Nanobody design against UPF0102 protein BCF55_1764 from Aquificaceae

Target: MRRGSEYEEIAARYLENLGYLILAKNYHCGSGEIDIVALEGKELVFVEVKGGRDTEFGHPAERFNAKKLTRMLSCVFRFMEERSLDMPFRIDLLVVLEGRIEHYKNLGYY

Starting nanobody, numbered sequentially along the chain: QVQLVESGGGLVQTGDSLRLSCAASGRTDRIIAMGWFRQAPGKERELVAAILWNGGSAYYADFAKGRFTISRDNAKNMLYLRMSSLKPEDTAVYYCAAIAYIRRPGRPSGRMYWGQGTQVTVSS

In silico complex, binder last:
Amino acid sequence: MRRGSEYEEIAARYLENLGYLILAKNYHCGSGEIDIVALEGKELVFVEVKGGRDTEFGHPAERFNAKKLTRMLSCVFRFMEERSLDMPFRIDLLVVLEGRIEHYKNLGYY
Amino acid sequence: QVQLVESGGGLVQTGDSLRLSCAASGRTDRIIAMGWFRQAPGKERELVAAILWNGGSAYYADFAKGRFTISRDNAKNMLYLRMSSLKPEDTAVYYCAAIAYIRRPGRPSGRMYWGQGTQVTVSS
């Protein structure tokens, strides 16, 4: 059985292999959390990582309820303010499955 | 593309309540979330509360839980912070902030916007 930190390491390597720069892992902001913060070119990417049980996955938007999104965005506010960042960003979901990764970009706009 | 203007600050006594307002203008149709930060003299700016713009979920810093309430009025493009049981430690400049998407070819991106702040002073 894989733990969440193992999925996060797999996701981080995937992003690095695509040319992303990993800026932080397991960033906490009070009761909220961001699994990976990365840079793709000039855009910040805040990443949620999930490990897969195929029968439990639905549409990507269904994995991102309002409560979770609010907690992530509060961490985005804090991360960017702490580092005086003024740049574009997005929120992605990476689903780590046996033998592959599903990468869903730009969640939170639905 | 989004402009934010805070109001409602002032001088109050320990134990008082105060409501801050933030008026959003410009491309407000693109706002995803809003929040309040504060900065006391000689301190780093800190998050007070945040709220999803098209949803009910709110986040509060530990010092704000039970005393502060964040809310919004989407029809008026207003964000509020009701602060109660105010203490001298709450003295700070309070800033409104927003996360809004910006249009890019093929993909939107989020961007952060800030107001200029409103002073709250709580006397002992």

Nothing was measured, and all structures and outcomes described here came from computational prediction.

G110F replaced a CDR3 glycine whose backbone hydrogen-bonded to that of target Phe89. The predicted consequence for complex formation was a large gain, and the variant became the parent. The phenylalanine kept that bond and packed against target Phe89 and Ile91, probably covering a hydrophobic patch that glycine had left bare.

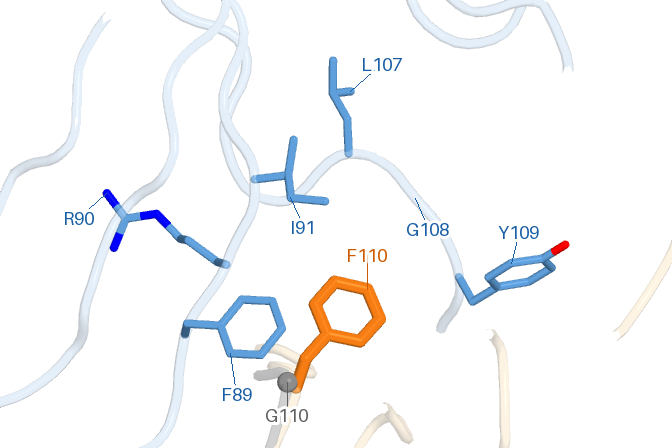
G110F, with the old side chain in gray, the new one in orange, and target residues including Phe89 and Ile91 in blue. The close-ups each come from a single predicted structure, whose polar contacts are dashed; the text follows the consensus of the predictions, so the two can differ.

S57T+Y101V+R111I changed a CDR2 serine hydrogen-bonded to target Thr70, a CDR3 tyrosine grazing target Tyr109, and a CDR3 arginine that formed a salt bridge and hydrogen bond with target Asp86. In the model, this left the binder worse at binding. Val101 packed on target Tyr109, but Thr57 and Ile111 made none of the old polar contacts, which may have been the cost.

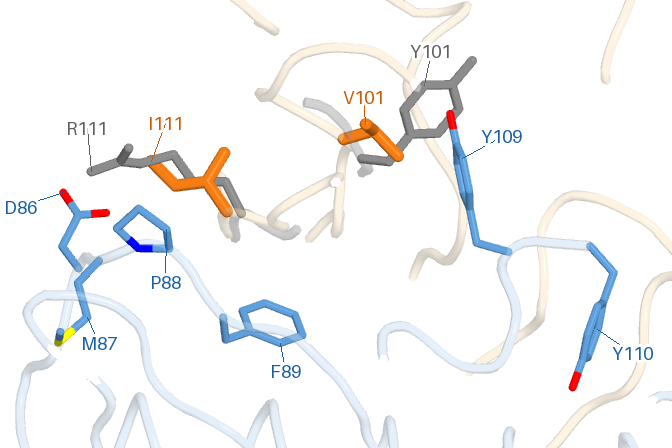
R111I and Y101V beside target Asp86, Phe89 and Tyr109.

I99L altered a CDR3 residue resting on target Leu73, Phe77 and Phe89. Adding it was expected to make binding far weaker. No reliable pose emerged. Since leucine is an isomer of isoleucine, this hydrophobic site seemed sensitive to shape.

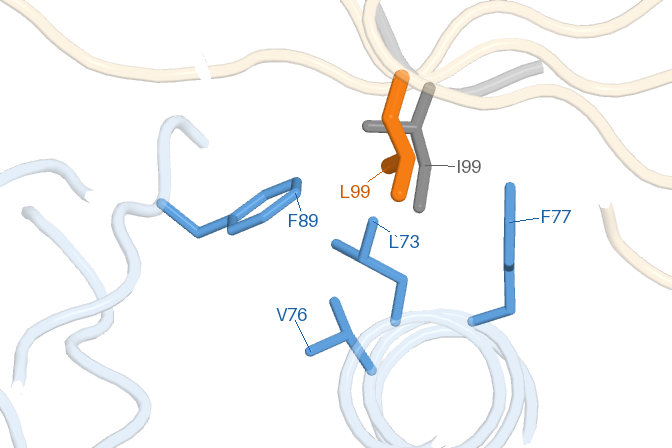
I99L among target Leu73, Val76, Phe77 and Phe89.

I32V+S109Y+R111Y replaced a CDR1 isoleucine lying against target Leu73 and Tyr109, a CDR3 serine brushing target Glu43 and its surroundings, and the arginine paired with target Asp86. According to the prediction, the variant bound far worse than the parent. The binder could not be placed confidently. Crowding by two adjacent tyrosines and loss of the salt bridge were both plausible causes.

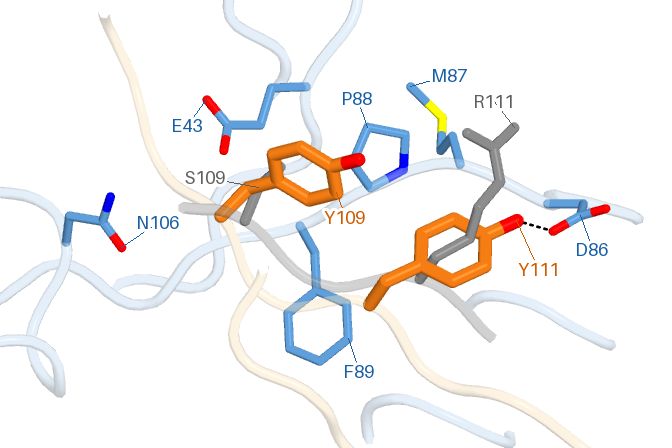
R111Y and S109Y near target Glu43, Asp86 and Pro88.

L52I+A58H+F110E changed a CDR2 leucine touching target Ala66, Leu69 and Thr70, an alanine just reaching Thr70, and the phenylalanine on target Phe89 and Ile91. Computed affinity worsened sharply. The pose was uncertain. A carboxylate would be poorly suited to that hydrophobic patch, although the other replacements could have contributed.

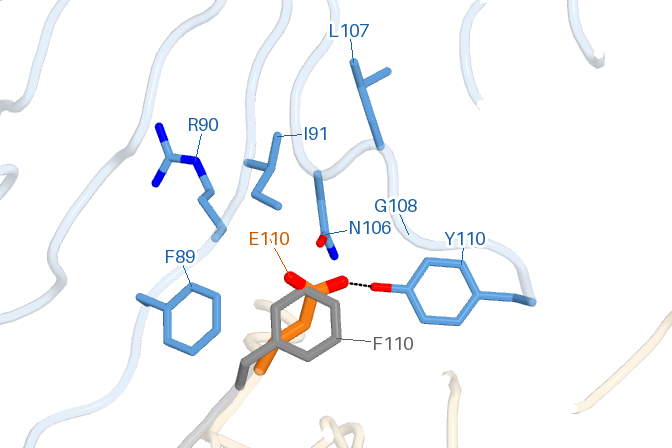
F110E beside target Phe89, Arg90 and Ile91.

I99F+Y101W+P108I replaced the isoleucine on target Leu73, Phe77 and Phe89, the tyrosine near target Tyr109, and a CDR3 proline that packed and hydrogen-bonded with target Asn106. The predicted effect on binding was strongly detrimental. No convincing complex formed. Disturbing position 99 may have sufficed, as with I99L, but removing the proline could also have loosened the loop.

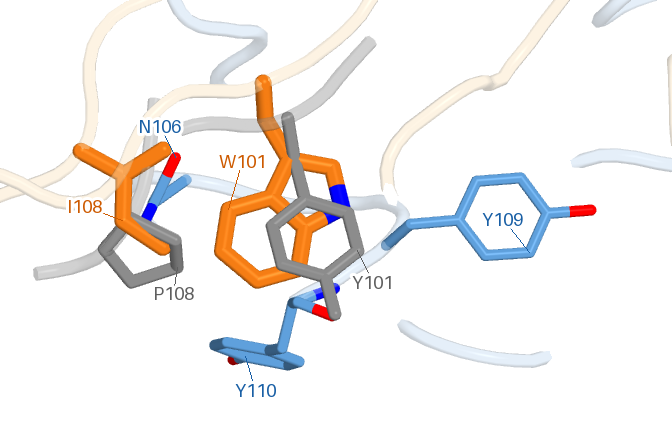
P108I and Y101W, laid onto the parent's pose, near target Asn106, Tyr109 and Tyr110.

F110V exchanged only the ring that covered target Phe89 and Ile91. For complex formation, the model returned a large loss. There was no dependable pose. Lost packing seemed an incomplete explanation, since glycine had been tolerated here, so valine's branching next to the backbone may also have hindered pairing with the target strand.

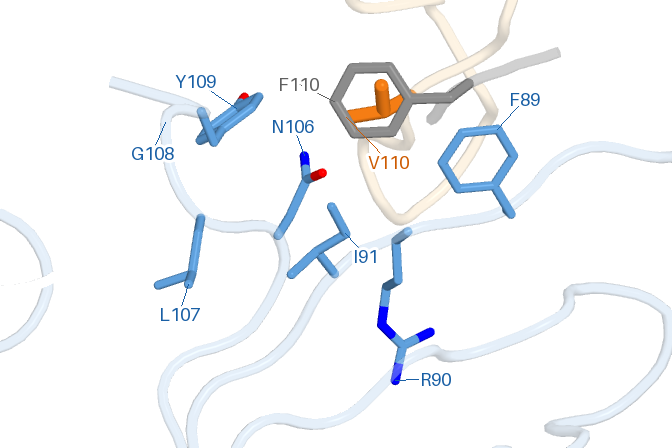
F110V facing target Phe89, Arg90 and Ile91.

Y101R replaced the tyrosine that made only glancing contact with target Tyr109. In the model, the binder appeared better at binding, and this variant became the parent. Arg101 packed on target Tyr109 and hydrogen-bonded to its backbone, while binder Ile102 and Pro108 also gained contacts with that residue. Arginine's reach and hydrogen-bond donors probably helped secure the target's C-terminal tail.

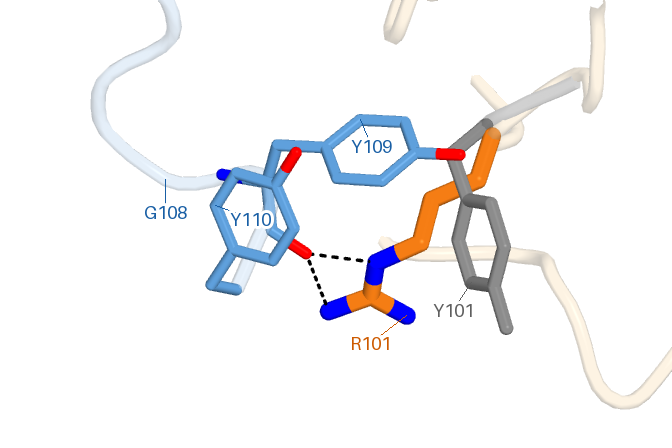
Y101R alongside target Gly108, Tyr109 and Tyr110.

S109L+F110V+R111H changed the serine loosely adjoining target Glu43, the phenylalanine now touching target Phe89, Ile91 and Tyr109, and the arginine bridging to target Asp86. Together they were expected to weaken binding greatly. The model settled on no trustworthy pose. F110V alone had done the same, so little could be inferred about its companions.

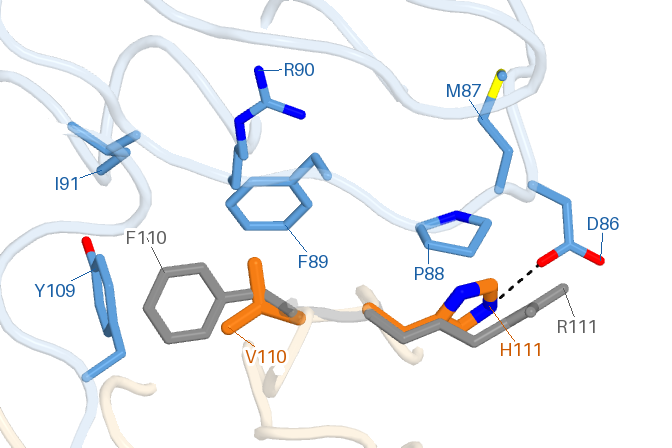
F110V and R111H near target Asp86, Phe89 and Ile91.

Y59F removed the hydroxyl from a CDR2 tyrosine lying on target Ser74. By the prediction, the variant bound about as well as the parent, which was retained. Phenylalanine kept the Ser74 contact, suggesting that the hydroxyl added little.

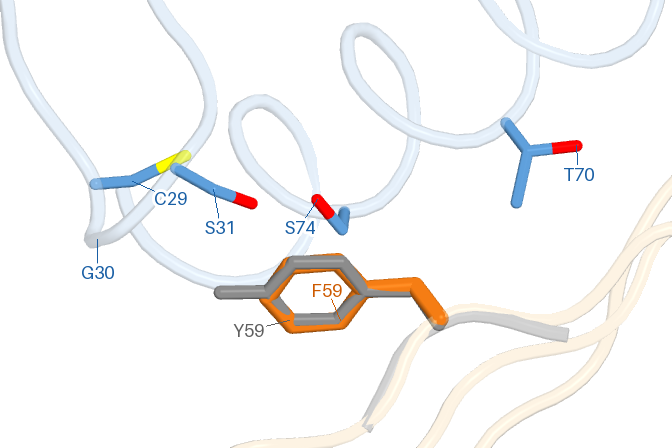
Y59F near target Cys29, Thr70 and Ser74.

I32Y+A58T+R104Y replaced an isoleucine that by then scarcely reached target Leu73, an alanine without a stable contact, and a CDR3 arginine resting on target Pro88. Predicted affinity improved, and all three replacements passed into the new parent. Tyr32 packed on target Leu73 and Gly108, Thr58 grazed target Thr70, and Tyr104 stayed on Pro88. Binder Ser57 and Arg101 gained hydrogen bonds to the backbones of target Ala66 and Gly108, respectively, although binder Phe110 lost contact with target Ile91. The larger side chain at 32 may have filled a gap, but no variant isolated its contribution.

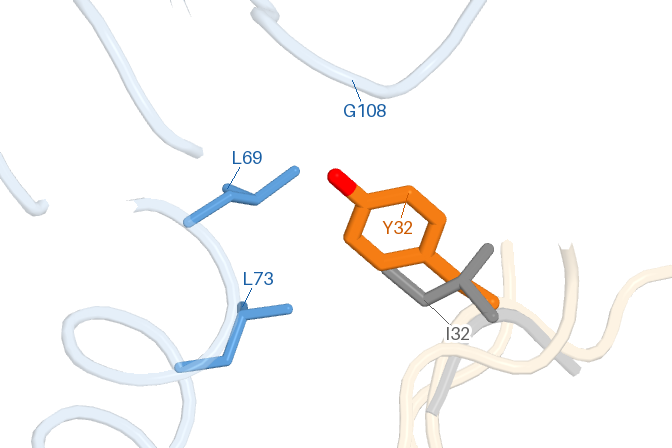
I32Y beside target Leu69, Leu73 and Gly108.

R101G+S109N+R111L changed the arginine bonded to the backbone of target Gly108 and Tyr109, the serine now bonded to target Glu43 and Phe89, and the arginine paired with target Asp86. The modelled effect on binding was detrimental. Gly101 made no lasting contact, Asn109 kept only the Glu43 bond, and Leu111 packed on target Met87 and Pro88 without a salt bridge. The lost polar contacts probably outweighed the added packing.

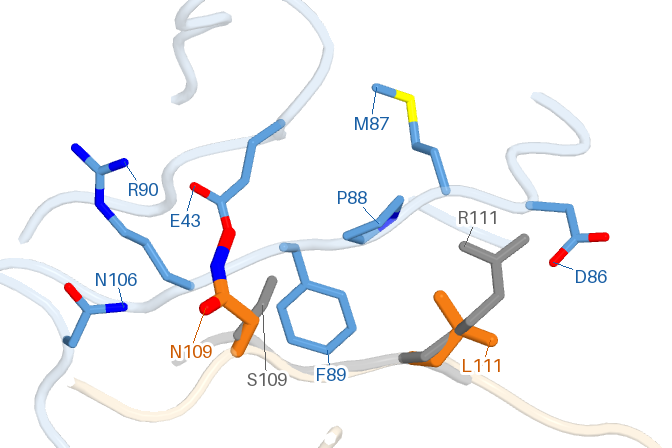
R111L and S109N near target Glu43, Asp86, Met87 and Pro88.

Y59R+S109R+F110I replaced the tyrosine spanning target Thr70, Arg71 and Ser74, the serine bonded to target Glu43 and Phe89, and the phenylalanine on target Phe89 and Tyr109. The computed result for complex formation was a large loss. No pose was credible. Isoleucine at 110 is branched like valine and may have shared its difficulty, while arginine at 59 could have been repelled by target Arg71.

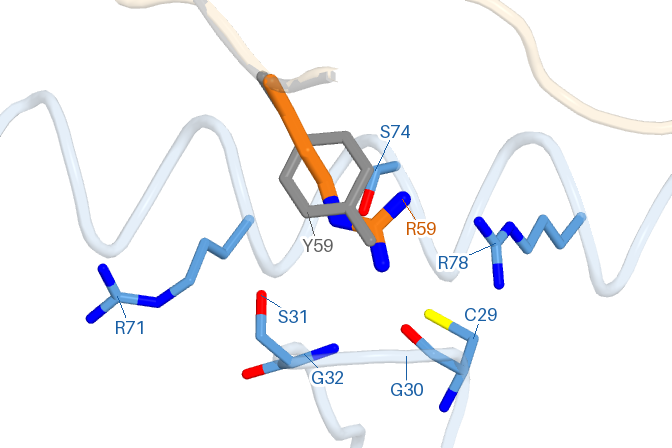
Y59R, laid onto the parent's pose, near target Arg71, Ser74 and Arg78.

G55D altered a CDR2 glycine with no consistent target contact. In the model, it left the binder worse at binding. The aspartate also stayed clear of the target, though contacts shifted elsewhere, with binder Ala50 leaving target Phe77 and binder Glu44 pairing with target Arg78. The contacts gave no clear explanation, but the loop may have needed glycine's flexibility.

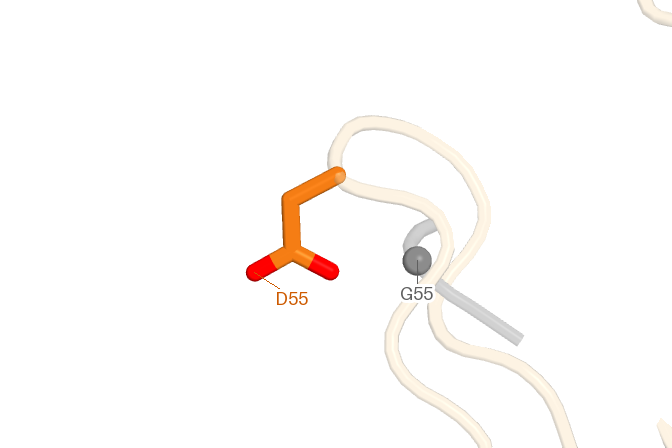
G55D, with no target residue close enough to draw.

R103L changed a CDR3 arginine at the fringe of target Tyr109. It was expected to make little difference to binding, and the parent stood. Leucine touched that residue just as lightly, consistent with a peripheral position.

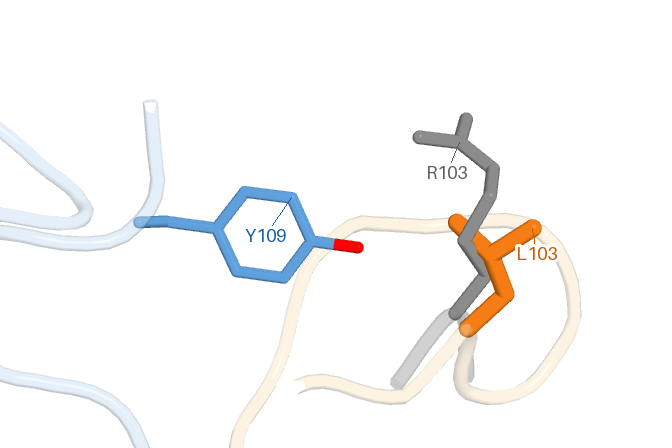
R103L near target Tyr109.

R30S replaced a CDR1 arginine that had no regular partner on the target. According to the prediction, the variant bound much as the parent did, and it was not carried forward. Serine likewise found no partner, and binder Arg101 lost its bond to target Gly108 at no evident cost.

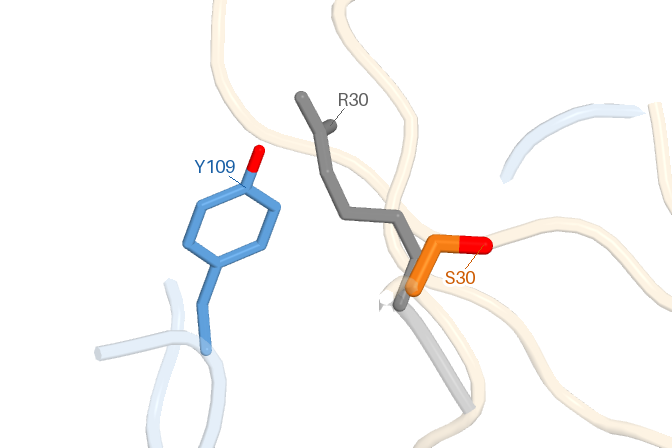
R30S with target Tyr109 shown.

The best design carried I32Y+A58T+Y101R+R104Y+G110F. It had a confidently modelled interface and was predicted to bind far better than the starting nanobody.

Its sequence was: QVQLVESGGGLVQTGDSLRLSCAASGRTDRIYAMGWFRQAPGKERELVAAILWNGGSTYYADFAKGRFTISRDNAKNMLYLRMSSLKPEDTAVYYCAAIARIRYPGRPSFRMYWGQGTQVTVSS

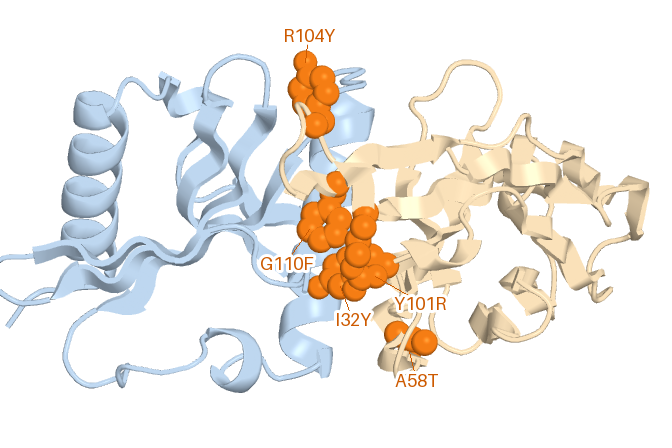
The whole final complex, with the target in pale blue, the binder in pale orange, and side chains that differ from the start as orange spheres.

Overall, the predictions favored a binder that covered the target's hydrophobic helix face and paired with its neighboring strand. Binder Phe37, Ala50, Ala97, Ile99 and Met112 gathered around target Phe77, while binder Tyr32 and Leu52 covered target Leu73. The best-supported choices in the binder were isoleucine at 99, phenylalanine at 110 against target Phe89, and arginine at 101 reaching the backbone of target Tyr109. Either tyrosine or phenylalanine served at 59. Binder Ser57, Ser109 and Arg111 supplied polar contacts to target Thr70, Glu43 and Asp86, respectively, and seemed worth keeping, although they were only ever replaced in combinations, as were positions 32, 58 and 104.

The predictions argued against leucine at binder position 99, valine at 110 and aspartate at 55, and less directly against phenylalanine at 99 and isoleucine or glutamate at 110. Binder positions 30 and 103 each tolerated a replacement without any predicted gain.